Shaping a minibinder for a Serratia DUF6979 protein

The target is a DUF6979 family protein from Serratia, or possibly one domain of it.

Target sequence: MMKNAENTVYGSIALVAVRAIIDSGVSPDTAWDTAVQGKEKSCPRGAFLGLCQNGWINGVPRGDYLRKGYLNQQYAINAAQYLLSNSDVKIGVSKLWQEAIKTAQDREKVHNQQMNVVLALNDAGLLQQGVDLT

Starting binder, 64 residues: QEPEYTEEDKRNLRRLKRMYKKVTDPEDKKEILALIQDPRDTSADVKNLRKKNGGLDDGDDDDQ

Predicted complex (target, then binder):
């Protein structure tokens, strides 16, 4: 049975992290590191911080949270752009991931929970148009 | 626009490639492949995968 994105491990972590940023003013990297409670995965972290860094989350300021060129940043942005442009479409993780990696030369990139983060933010109404890296 | 990898990133990539050959759990193999595709800031991932899949027998050069 497929979980709603907000109930996935990294989807829920992303939502907790955003709430901490908005409510307490902590930096996005601190908010994520606190919310993850030792379950750290770099792929969903990169997706979350990539959206934060580039202004794609309402209420979260831009900043320098990720190393230049980190690939999951771009994949998260691509997915967020797709969701904002197709707000009337219901989409699952696998299809969203395929949209996210369309800019990669190797369309066989392996998904590791990045889209759970993006979908949870989208379902919560937290995505906004930010800076596109392409 | 080529990413610059640190020495730690390169060490983690070597560790991930070695683990890929040894690990049998298909979900862990899938995660390892994802990390190989961008090994930046993967030290926590590598540590967690080593713990899950056999501890210290992986022969980490940096532990000696």
């Amino acid at each position: 049975m497929m979980k709603n994105a907000e109930n996935t491990v990294y989807g829920s972590i992303a939502l907790v992290a955003v709430r901490a940023i908005i409510d307490s003013g902590v930096s996005p990297d601190t908010a994520w590191d606190t919310a993850v409670q030792g379950k750290e995965k770099s792929c969903p972290r990169g997706a979350f911080l990539g959206l934060c860094q580039n202004g794609w989350i309402n209420g979260v300021p831009r900043g320098d949270y990720l190393r230049k060129g980190y690939l999951n940043q771009q994949y998260a942005i691509n997915a967020a752009q797709y969701l904002l442009s197709n707000s009337d479409v219901k989409i699952g993780v696998s299809k969203l991931w395929q949209e996210a990696i369309k800019t990669a030369q190797d369309r066989e990139k392996v998904h590791n929970q990045q889209m759970n983060v993006v979908l949870a933010l989208n379902d919560a109404g937290l995505l906004q148009q930010g800076v596109d890296l392409t | 626009q080529e990413p610059e990898y640190t020495e730690e990133d390169k060490r983690n990539l070597r560790r991930l490639k070695r683990m890929y050959k040894k690990v049998t759990d298909p979900e862990d193999k899938k995660e390892i492949l994802a990390l190989i595709q961008d090994p930046r800031d993967t030290s926590a991932d590598v540590k967690n995968l080593r713990k899950k899949n056999g501890g210290l027998d992986d022969g980490d050069d940096d532990d000696q």

The site on the target spans three stretches: Gly38 to Cys43, Arg67 to Asn72, and Glu108 to Asn112. Most of it is loop, with Ser42, Cys43, Leu71 and Asn72 in helices. All structures here are computed, and every effect on binding is a judgment from a prediction model's scoring of the interface, not a measurement. Each variant is made from the working design, the best so far, and compared with it.

1. The first variant changes the binder's aspartate 9 to tryptophan, glutamine 37 to aspartate and alanine 44 to lysine. On the target, Asp9 forms a salt bridge with Arg67, Gln37 lies against Lys109 and hydrogen-bonds to the Val110 backbone, and Ala44 rests on Glu40. Predicted binding is much weaker, and the model finds no reliable placement for the binder. Losing a charge pair and shortening a hydrogen-bond donor into an acid could both contribute.

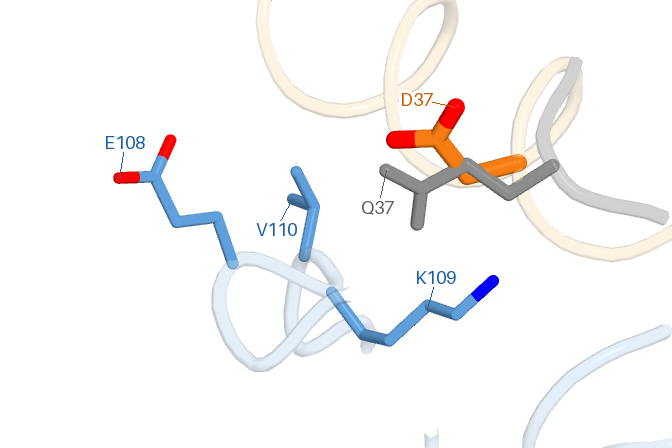
Glutamine 37 to aspartate with target Glu108, Lys109 and Val110; in close-ups, the old side chain is gray, the new one orange and the target's residues blue. The close-ups each come from a single predicted structure, whose polar contacts are dashed; the text goes by what most predictions agree on, which may be fewer bonds.

2. Binder glutamate 31 goes to alanine, and alanine 44 to tyrosine. Glu31, in the second helix, pairs with target Lys41 and touches Asn112, while Ala44, in the third, meets target Glu40. The variant is far inferior by the score and has no dependable bound structure. Alanine cannot make the salt bridge, and tyrosine may be too large for its spot.

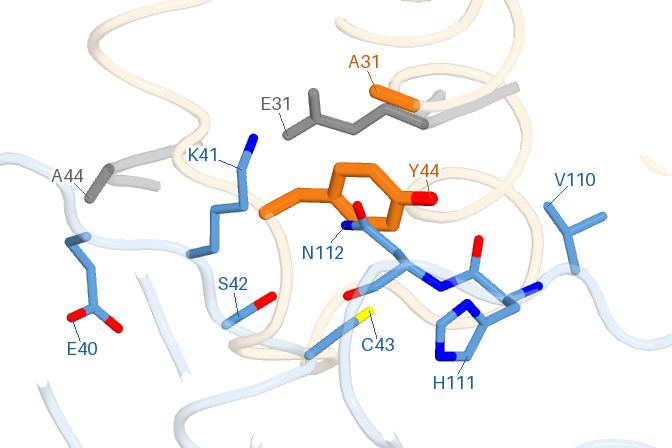
Alanine 44 to tyrosine and glutamate 31 to alanine, with target Glu40, Lys41 and Asn112.

3. Two binder neighbors change: glutamine 37 to tyrosine and aspartate 38 to tyrosine. Gln37 contacts target Lys109 and Val110. Asp38, in the loop after the second helix, sits against target Tyr70 and Leu71 and hydrogen-bonds to the Leu71 backbone. Predicted binding weakens sharply, leaving the docking uncertain. Two rings probably struggle to reproduce the backbone hydrogen bonds of the smaller polar side chains.

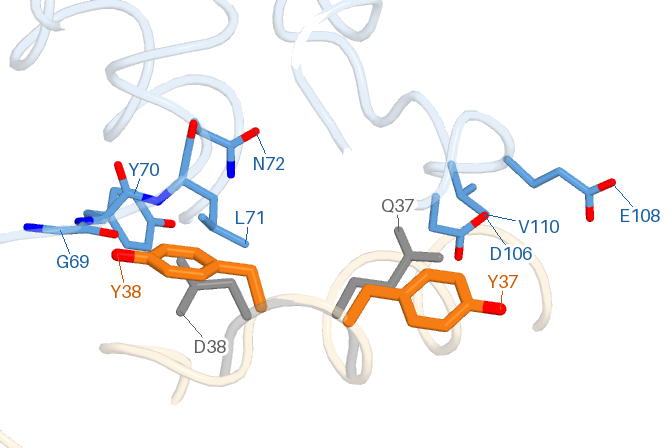
Aspartate 38 to tyrosine and glutamine 37 to tyrosine, with target Tyr70, Leu71 and Val110.

4. The binder's aspartate 9 becomes glutamate, and glutamate 31 becomes lysine. The original acids form salt bridges with target Arg67 and Lys41, respectively. By the score this variant is far inferior, and the model cannot settle on a complex. The likelier culprit is Lys31, which would bring a positive charge up to a target lysine, whereas Glu9 keeps its negative charge.

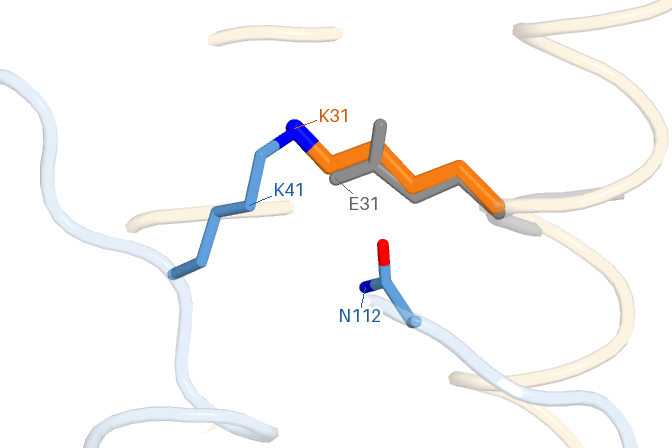
Glutamate 31 to lysine, with target Lys41 and Asn112.

5. This variant takes binder proline 3 to lysine, glutamate 4 to aspartate and arginine 40 to leucine. Pro3 has no lasting contact, and Glu4 makes a backbone hydrogen bond to target Arg67. Arg40 touches target Arg67 and Tyr70 and hydrogen-bonds to the backbone of Lys68 and Gly69. Predicted binding is stronger, and this becomes the working design. Leu40 rests on target Gly69 and Tyr70, Asp4 keeps the backbone bond, and Lys3 grazes Gly69 and Leu71. Binder Asp38 also gains hydrogen bonds to target Asn72, and binder Ala34 reaches Asn112. Removing a positive charge beside Arg67 plausibly outweighs the lost hydrogen bonds, though the three replacements share the credit.

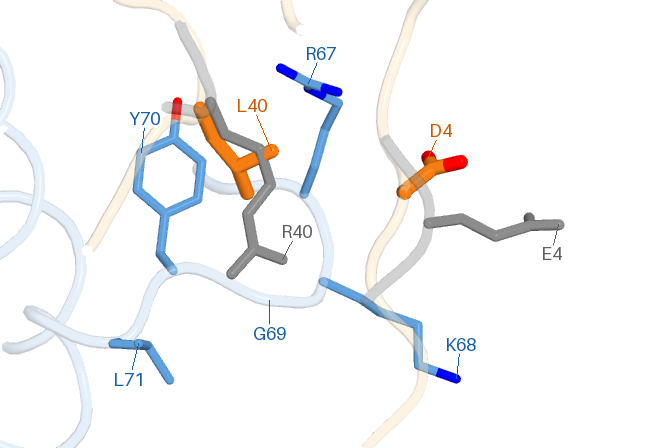
Arginine 40 to leucine and glutamate 4 to aspartate, with target Arg67, Gly69 and Tyr70.

6. Next come binder glutamate 2 to arginine and aspartate 45 to glutamate. Glu2 has no regular partner. Asp45, in the third helix, nestles against target Lys41 and Ser42, hydrogen-bonding to both the backbone and side chain of the serine. Predicted binding is far weaker, with no trustworthy pose. One extra carbon may carry the carboxylate past its partners, although the charge reversal at position 2 could also matter.

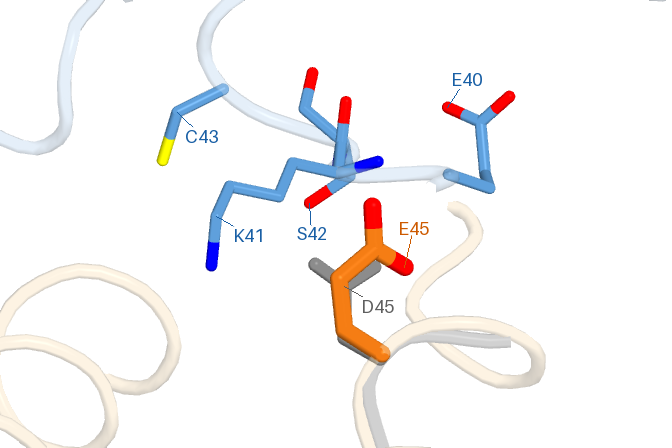
Aspartate 45 to glutamate, with target Lys41 and Ser42.

7. Binder aspartate 9 changes to glutamate, and leucine 40 to valine. Asp9 pairs with target Arg67, and Leu40 lies on target Gly69 and Tyr70. The variant is superior by the score, and both replacements carry forward. Glu9 preserves the salt bridge and Val40 still meets Tyr70, while binder Asp41 loses its own bridge to Arg67. The contacts do not explain the gain. Still, the tolerance of Glu9 here adds to the suspicion on Lys31 in variant 4.

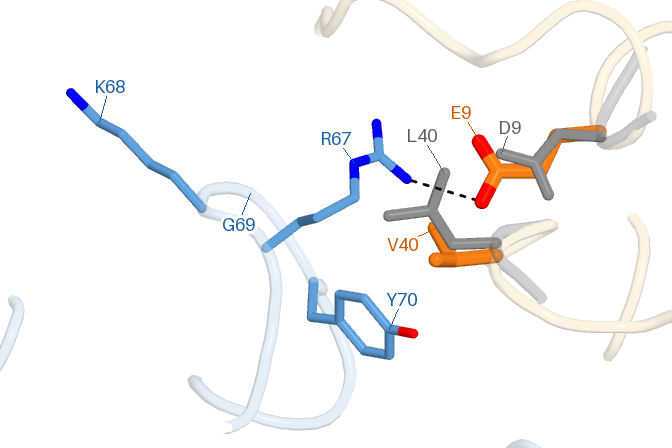
Leucine 40 to valine and aspartate 9 to glutamate, with target Arg67, Gly69 and Tyr70.

8. The replacements are binder glutamine 1 to asparagine and threonine 42 to phenylalanine. Gln1 only brushes target Gly69 and Leu71, and Thr42 has a similarly faint contact with target Ser42. Predicted binding falls a long way, and the binder's position becomes uncertain. Such light contacts offer little explanation, though a phenyl ring might distort the binder loop leading into the third helix.

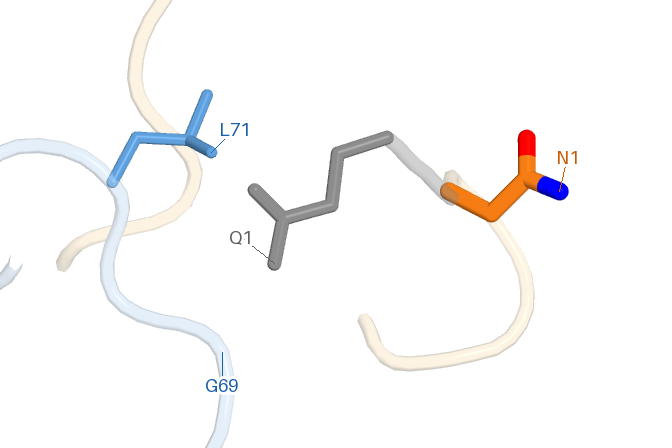
Glutamine 1 to asparagine, with target Gly69 and Leu71.

9. Here the binder's lysine 3 goes to arginine, and aspartate 38 to arginine. Lys3 now has no consistent contact, while Asp38 hydrogen-bonds to the backbone of target Leu71 and Asn72 and to the Asn72 side chain. The score rates the variant far inferior, and no convincing complex emerges. A short carboxylate is well suited to accepting hydrogen bonds from backbone NH groups, a job that a long, positive donor like arginine is unlikely to take over.

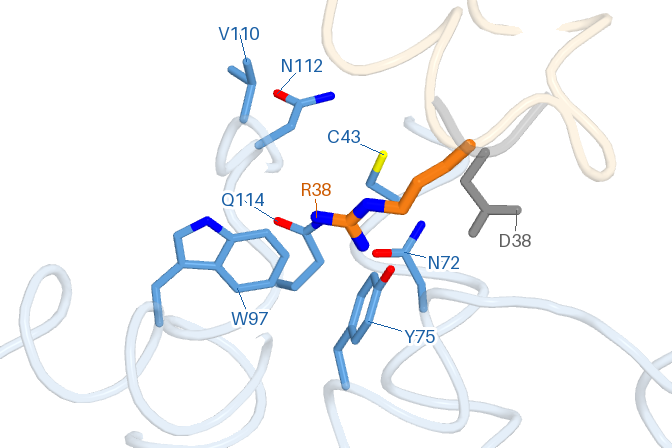
Aspartate 38 to arginine, with target Asn72, Tyr75, Trp97 and Asn112.

10. Binder glutamate 31 becomes aspartate, and asparagine 48 becomes serine. Glu31 pairs with target Lys41, and Asn48 skims target Gly38 and Glu40. Predicted binding is weaker. Asp31 retains the salt bridge and adds a hydrogen bond to target Asn112, while Ser48 falls out of contact. The contacts give no clear cause, though aspartate is generally less comfortable in a helix than glutamate.

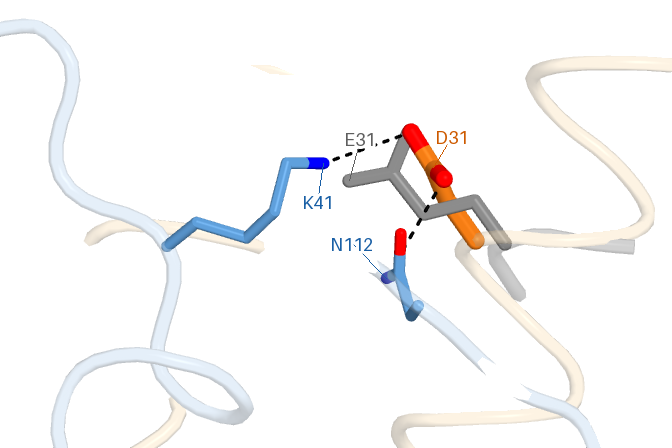
Glutamate 31 to aspartate, with target Lys41 and Asn112.

11. This variant combines binder aspartate 38 to glycine with asparagine 48 to histidine. Asp38 holds its hydrogen bonds to target Leu71 and Asn72, and Asn48 sits at the fringe by target Gly38 and Glu40. It is far inferior by the score and cannot be docked with confidence. Glycine removes the carboxylate and loosens the loop, which seems more consequential than the change at the edge.

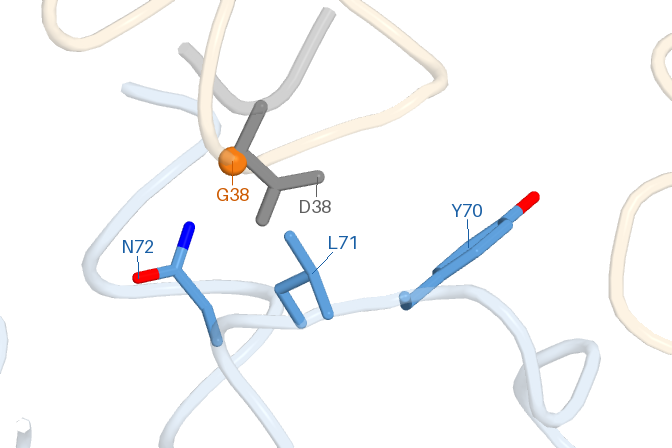
Aspartate 38 to glycine, with target Tyr70, Leu71 and Asn72.

12. The binder's glutamine 37 changes to lysine, and valine 40 to proline. Gln37 lies along target Lys109 and hydrogen-bonds to the backbone of Glu108 and Val110, while Val40 touches target Tyr70. Much weaker binding is predicted, with no firm pose. Lysine would add positive charge near Lys109, and proline may bend the contact loop out of shape.

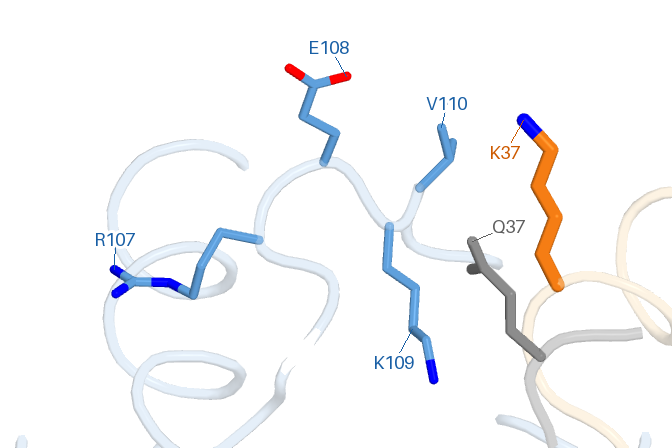
Glutamine 37 to lysine, with target Glu108, Lys109 and Val110.

13. Binder glutamate 9 returns to aspartate, and lysine 30 goes to asparagine. Glu9 pairs with target Arg67, and Lys30, in the second helix, makes only glancing contact with target Val110. Predicted binding strengthens, so the working design takes both replacements. Asn30 settles against Val110 and hydrogen-bonds to the target's His111 backbone, and Asp9 keeps the salt bridge. Binder Asp41 regains its bridge to Arg67, and binder Asp4 now touches target Lys68 and Gly69. The short amide at 30 and the restored charge pair are both plausible contributors.

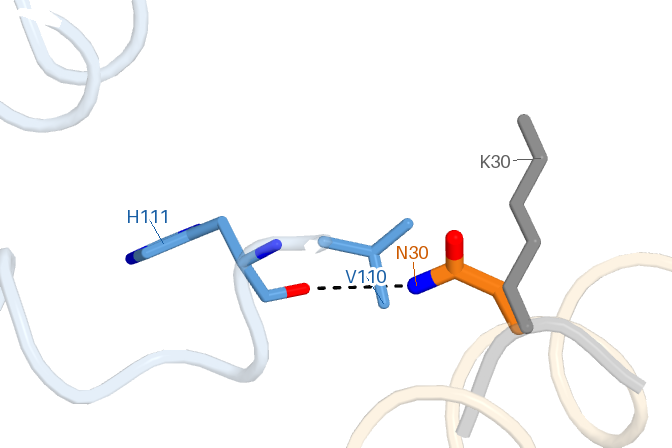
Lysine 30 to asparagine, with target Val110 and His111.

14. The next pair is binder threonine 6 to valine and aspartate 41 to glutamate. Thr6 just reaches target Arg67. Asp41 forms a salt bridge with that arginine, and both touches and hydrogen-bonds to target Tyr70. The variant is inferior by the score. Glu41 keeps these partners and adds a bridge to target Arg45, Val6 remains marginal, and binder Tyr5 and Glu31 pick up contacts. However, binder Asp4 loses its hold on target Arg67, Lys68 and Gly69. Displacing that N-terminal stretch may cost more than the extra bridge provides.

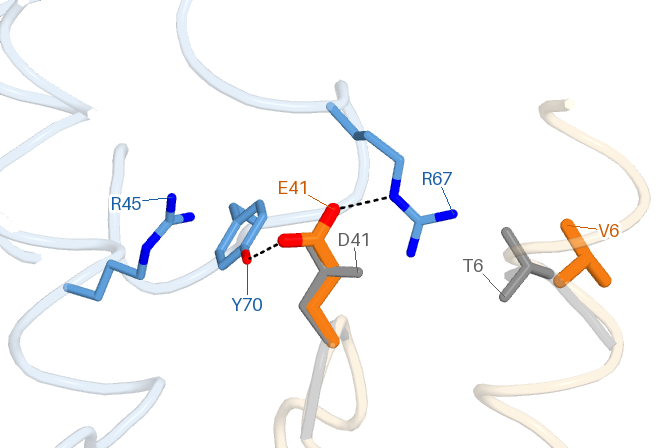
Aspartate 41 to glutamate and threonine 6 to valine, with target Arg45, Arg67 and Tyr70.

15. Binder aspartate 4 becomes asparagine, and aspartate 41 becomes leucine. Asp4 makes a backbone hydrogen bond to target Arg67 and lies against Lys68 and Gly69, while Asp41 engages target Arg67 and Tyr70. Predicted binding drops steeply, and the model no longer places the binder reliably. Removing two negative charges beside a basic loop is a likely cause, and leucine can make neither of Asp41's polar interactions.

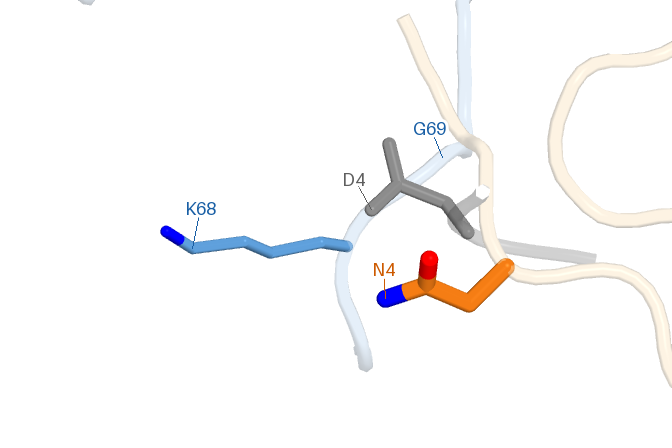
Aspartate 4 to asparagine, with target Lys68 and Gly69.

16. This time the binder has glutamine 1 to lysine and glutamate 31 to lysine. Gln1 now hydrogen-bonds to the target's Gly69 backbone and touches Leu71, and Glu31 pairs with target Lys41. By the score, the result is far inferior. Lys1 drifts out of contact, and Lys31 sits close to the like-charged Lys41. Binder Asn30 loses its bond to target His111, and binder Asp4 leaves Gly69. Repulsion at 31 probably contributes, along with the detached N-terminus.

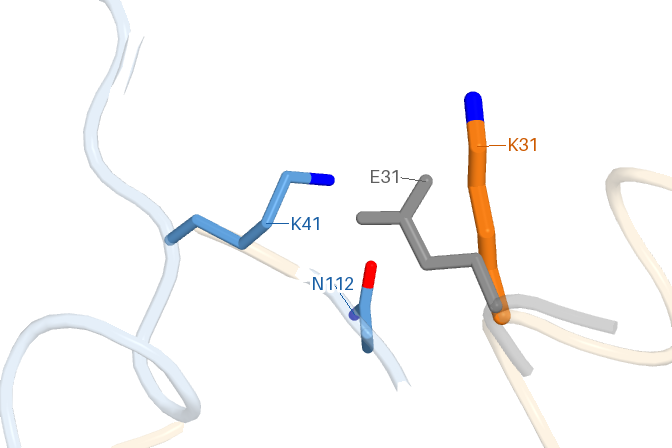
Glutamate 31 to lysine, with target Lys41 and Asn112.

17. Binder glutamate 31 to lysine is paired with alanine 44 to glutamate. Glu31 bridges to target Lys41, and Ala44 rests on target Glu40. Predicted binding is much weaker. Lys31 again faces Lys41, and the bond from binder Asn30 to target His111 again disappears, though binder Asp38 gains contact with target Asn72. Glu44 stays against Glu40, one acid beside another. Lys31 has now fared badly with three different companion replacements, which points to the charge reversal as a shared cause.

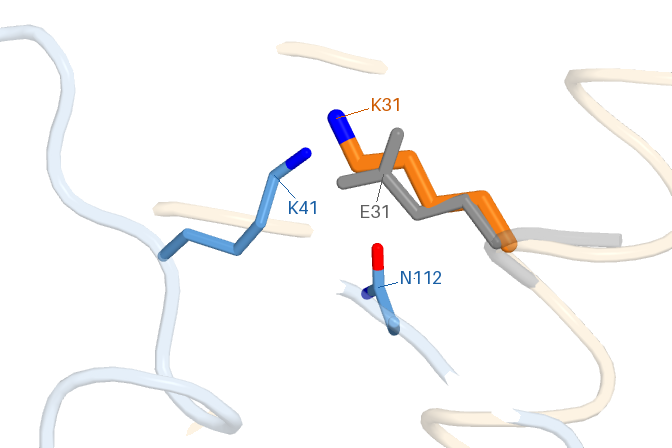
Glutamate 31 to lysine, shown with target Lys41 and Asn112.

18. The binder's glutamine 37 goes to arginine, and aspartate 38 to asparagine. Gln37 contacts target Lys109 and the Val110 backbone. Asp38 lies against target Tyr70 and Leu71 and hydrogen-bonds to Leu71 and Asn72. The variant scores as far inferior, without a credible bound arrangement. Asparagine keeps the size of aspartate but loses its charge and one acceptor oxygen, and arginine would add bulk and positive charge near Lys109. Either could be responsible.

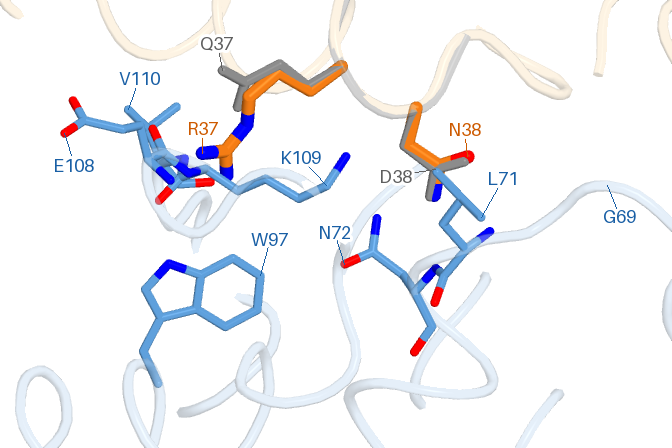
Aspartate 38 to asparagine and glutamine 37 to arginine, with target Leu71, Asn72, Lys109 and Val110.

19. Binder asparagine 30 changes to proline, and aspartate 45 to tyrosine. Asn30 meets target Val110 and the His111 backbone, while Asp45 touches target Lys41 and hydrogen-bonds to Ser42. Predicted binding is far weaker, and the pose is unresolved. Proline cannot supply the amide's hydrogen bond and may disturb the helix, and tyrosine is unlikely to fit where a compact carboxylate does.

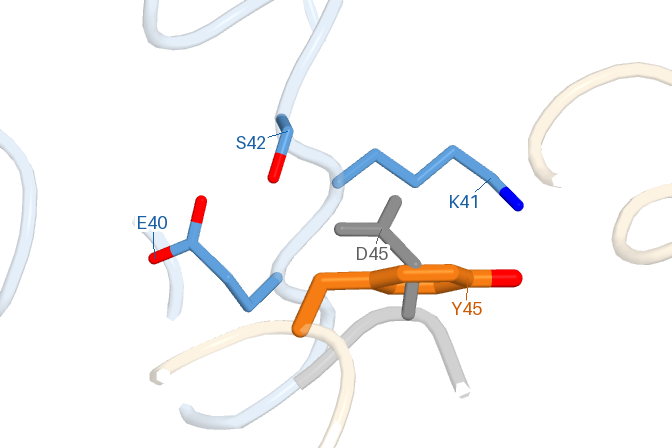
Aspartate 45 to tyrosine, with target Glu40, Lys41 and Ser42.

The best design overall is variant 13, which is far superior to the start by the score and has a confidently predicted interface. Its net replacements are proline 3 to lysine, glutamate 4 to aspartate, lysine 30 to asparagine and arginine 40 to valine.

Final sequence: QEKDYTEEDKRNLRRLKRMYKKVTDPEDKNEILALIQDPVDTSADVKNLRKKNGGLDDGDDDDQ

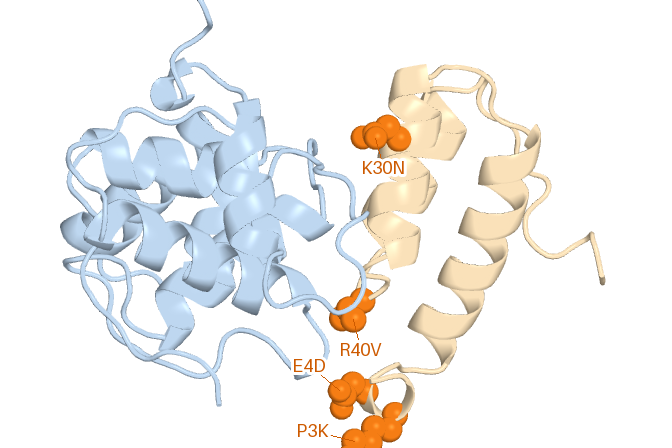
The whole final complex, with the target pale blue, the binder pale orange and the side chains that differ from the start as orange spheres.

Every variant changes several residues, so the lessons for single positions are inferences. The predictions favor acids facing the target's basic residues: binder Asp9 and Asp41 at Arg67, and binder Glu31 at Lys41. Position 9 accepts glutamate too. They also favor short carboxylates that can hydrogen-bond to the target's backbone, with binder Asp38 at Leu71 and Asn72 and binder Asp45 at Ser42.

Along the target's Lys109 to Asn112 loop, the preferred binder side chains are neutral amides at 30 and 37, supported by nonpolar Leu33 and Ala34. A modest hydrophobic residue such as valine suits binder position 40, against target Gly69 and Tyr70, and alanine suits 44, against target Glu40. Binder Gln1 and Asp4 help hold the N-terminus along the target's Arg67 to Leu71 stretch.

The predictions argue against positive charge at binder positions 31, 37, 38 and 40, large rings at 37, 38, 44 and 45, and proline at 30 or 40. Even conservative replacements at 38, 41 and 45 appear only in variants with weaker predicted binding, so the length of each acid seems to matter along with its charge.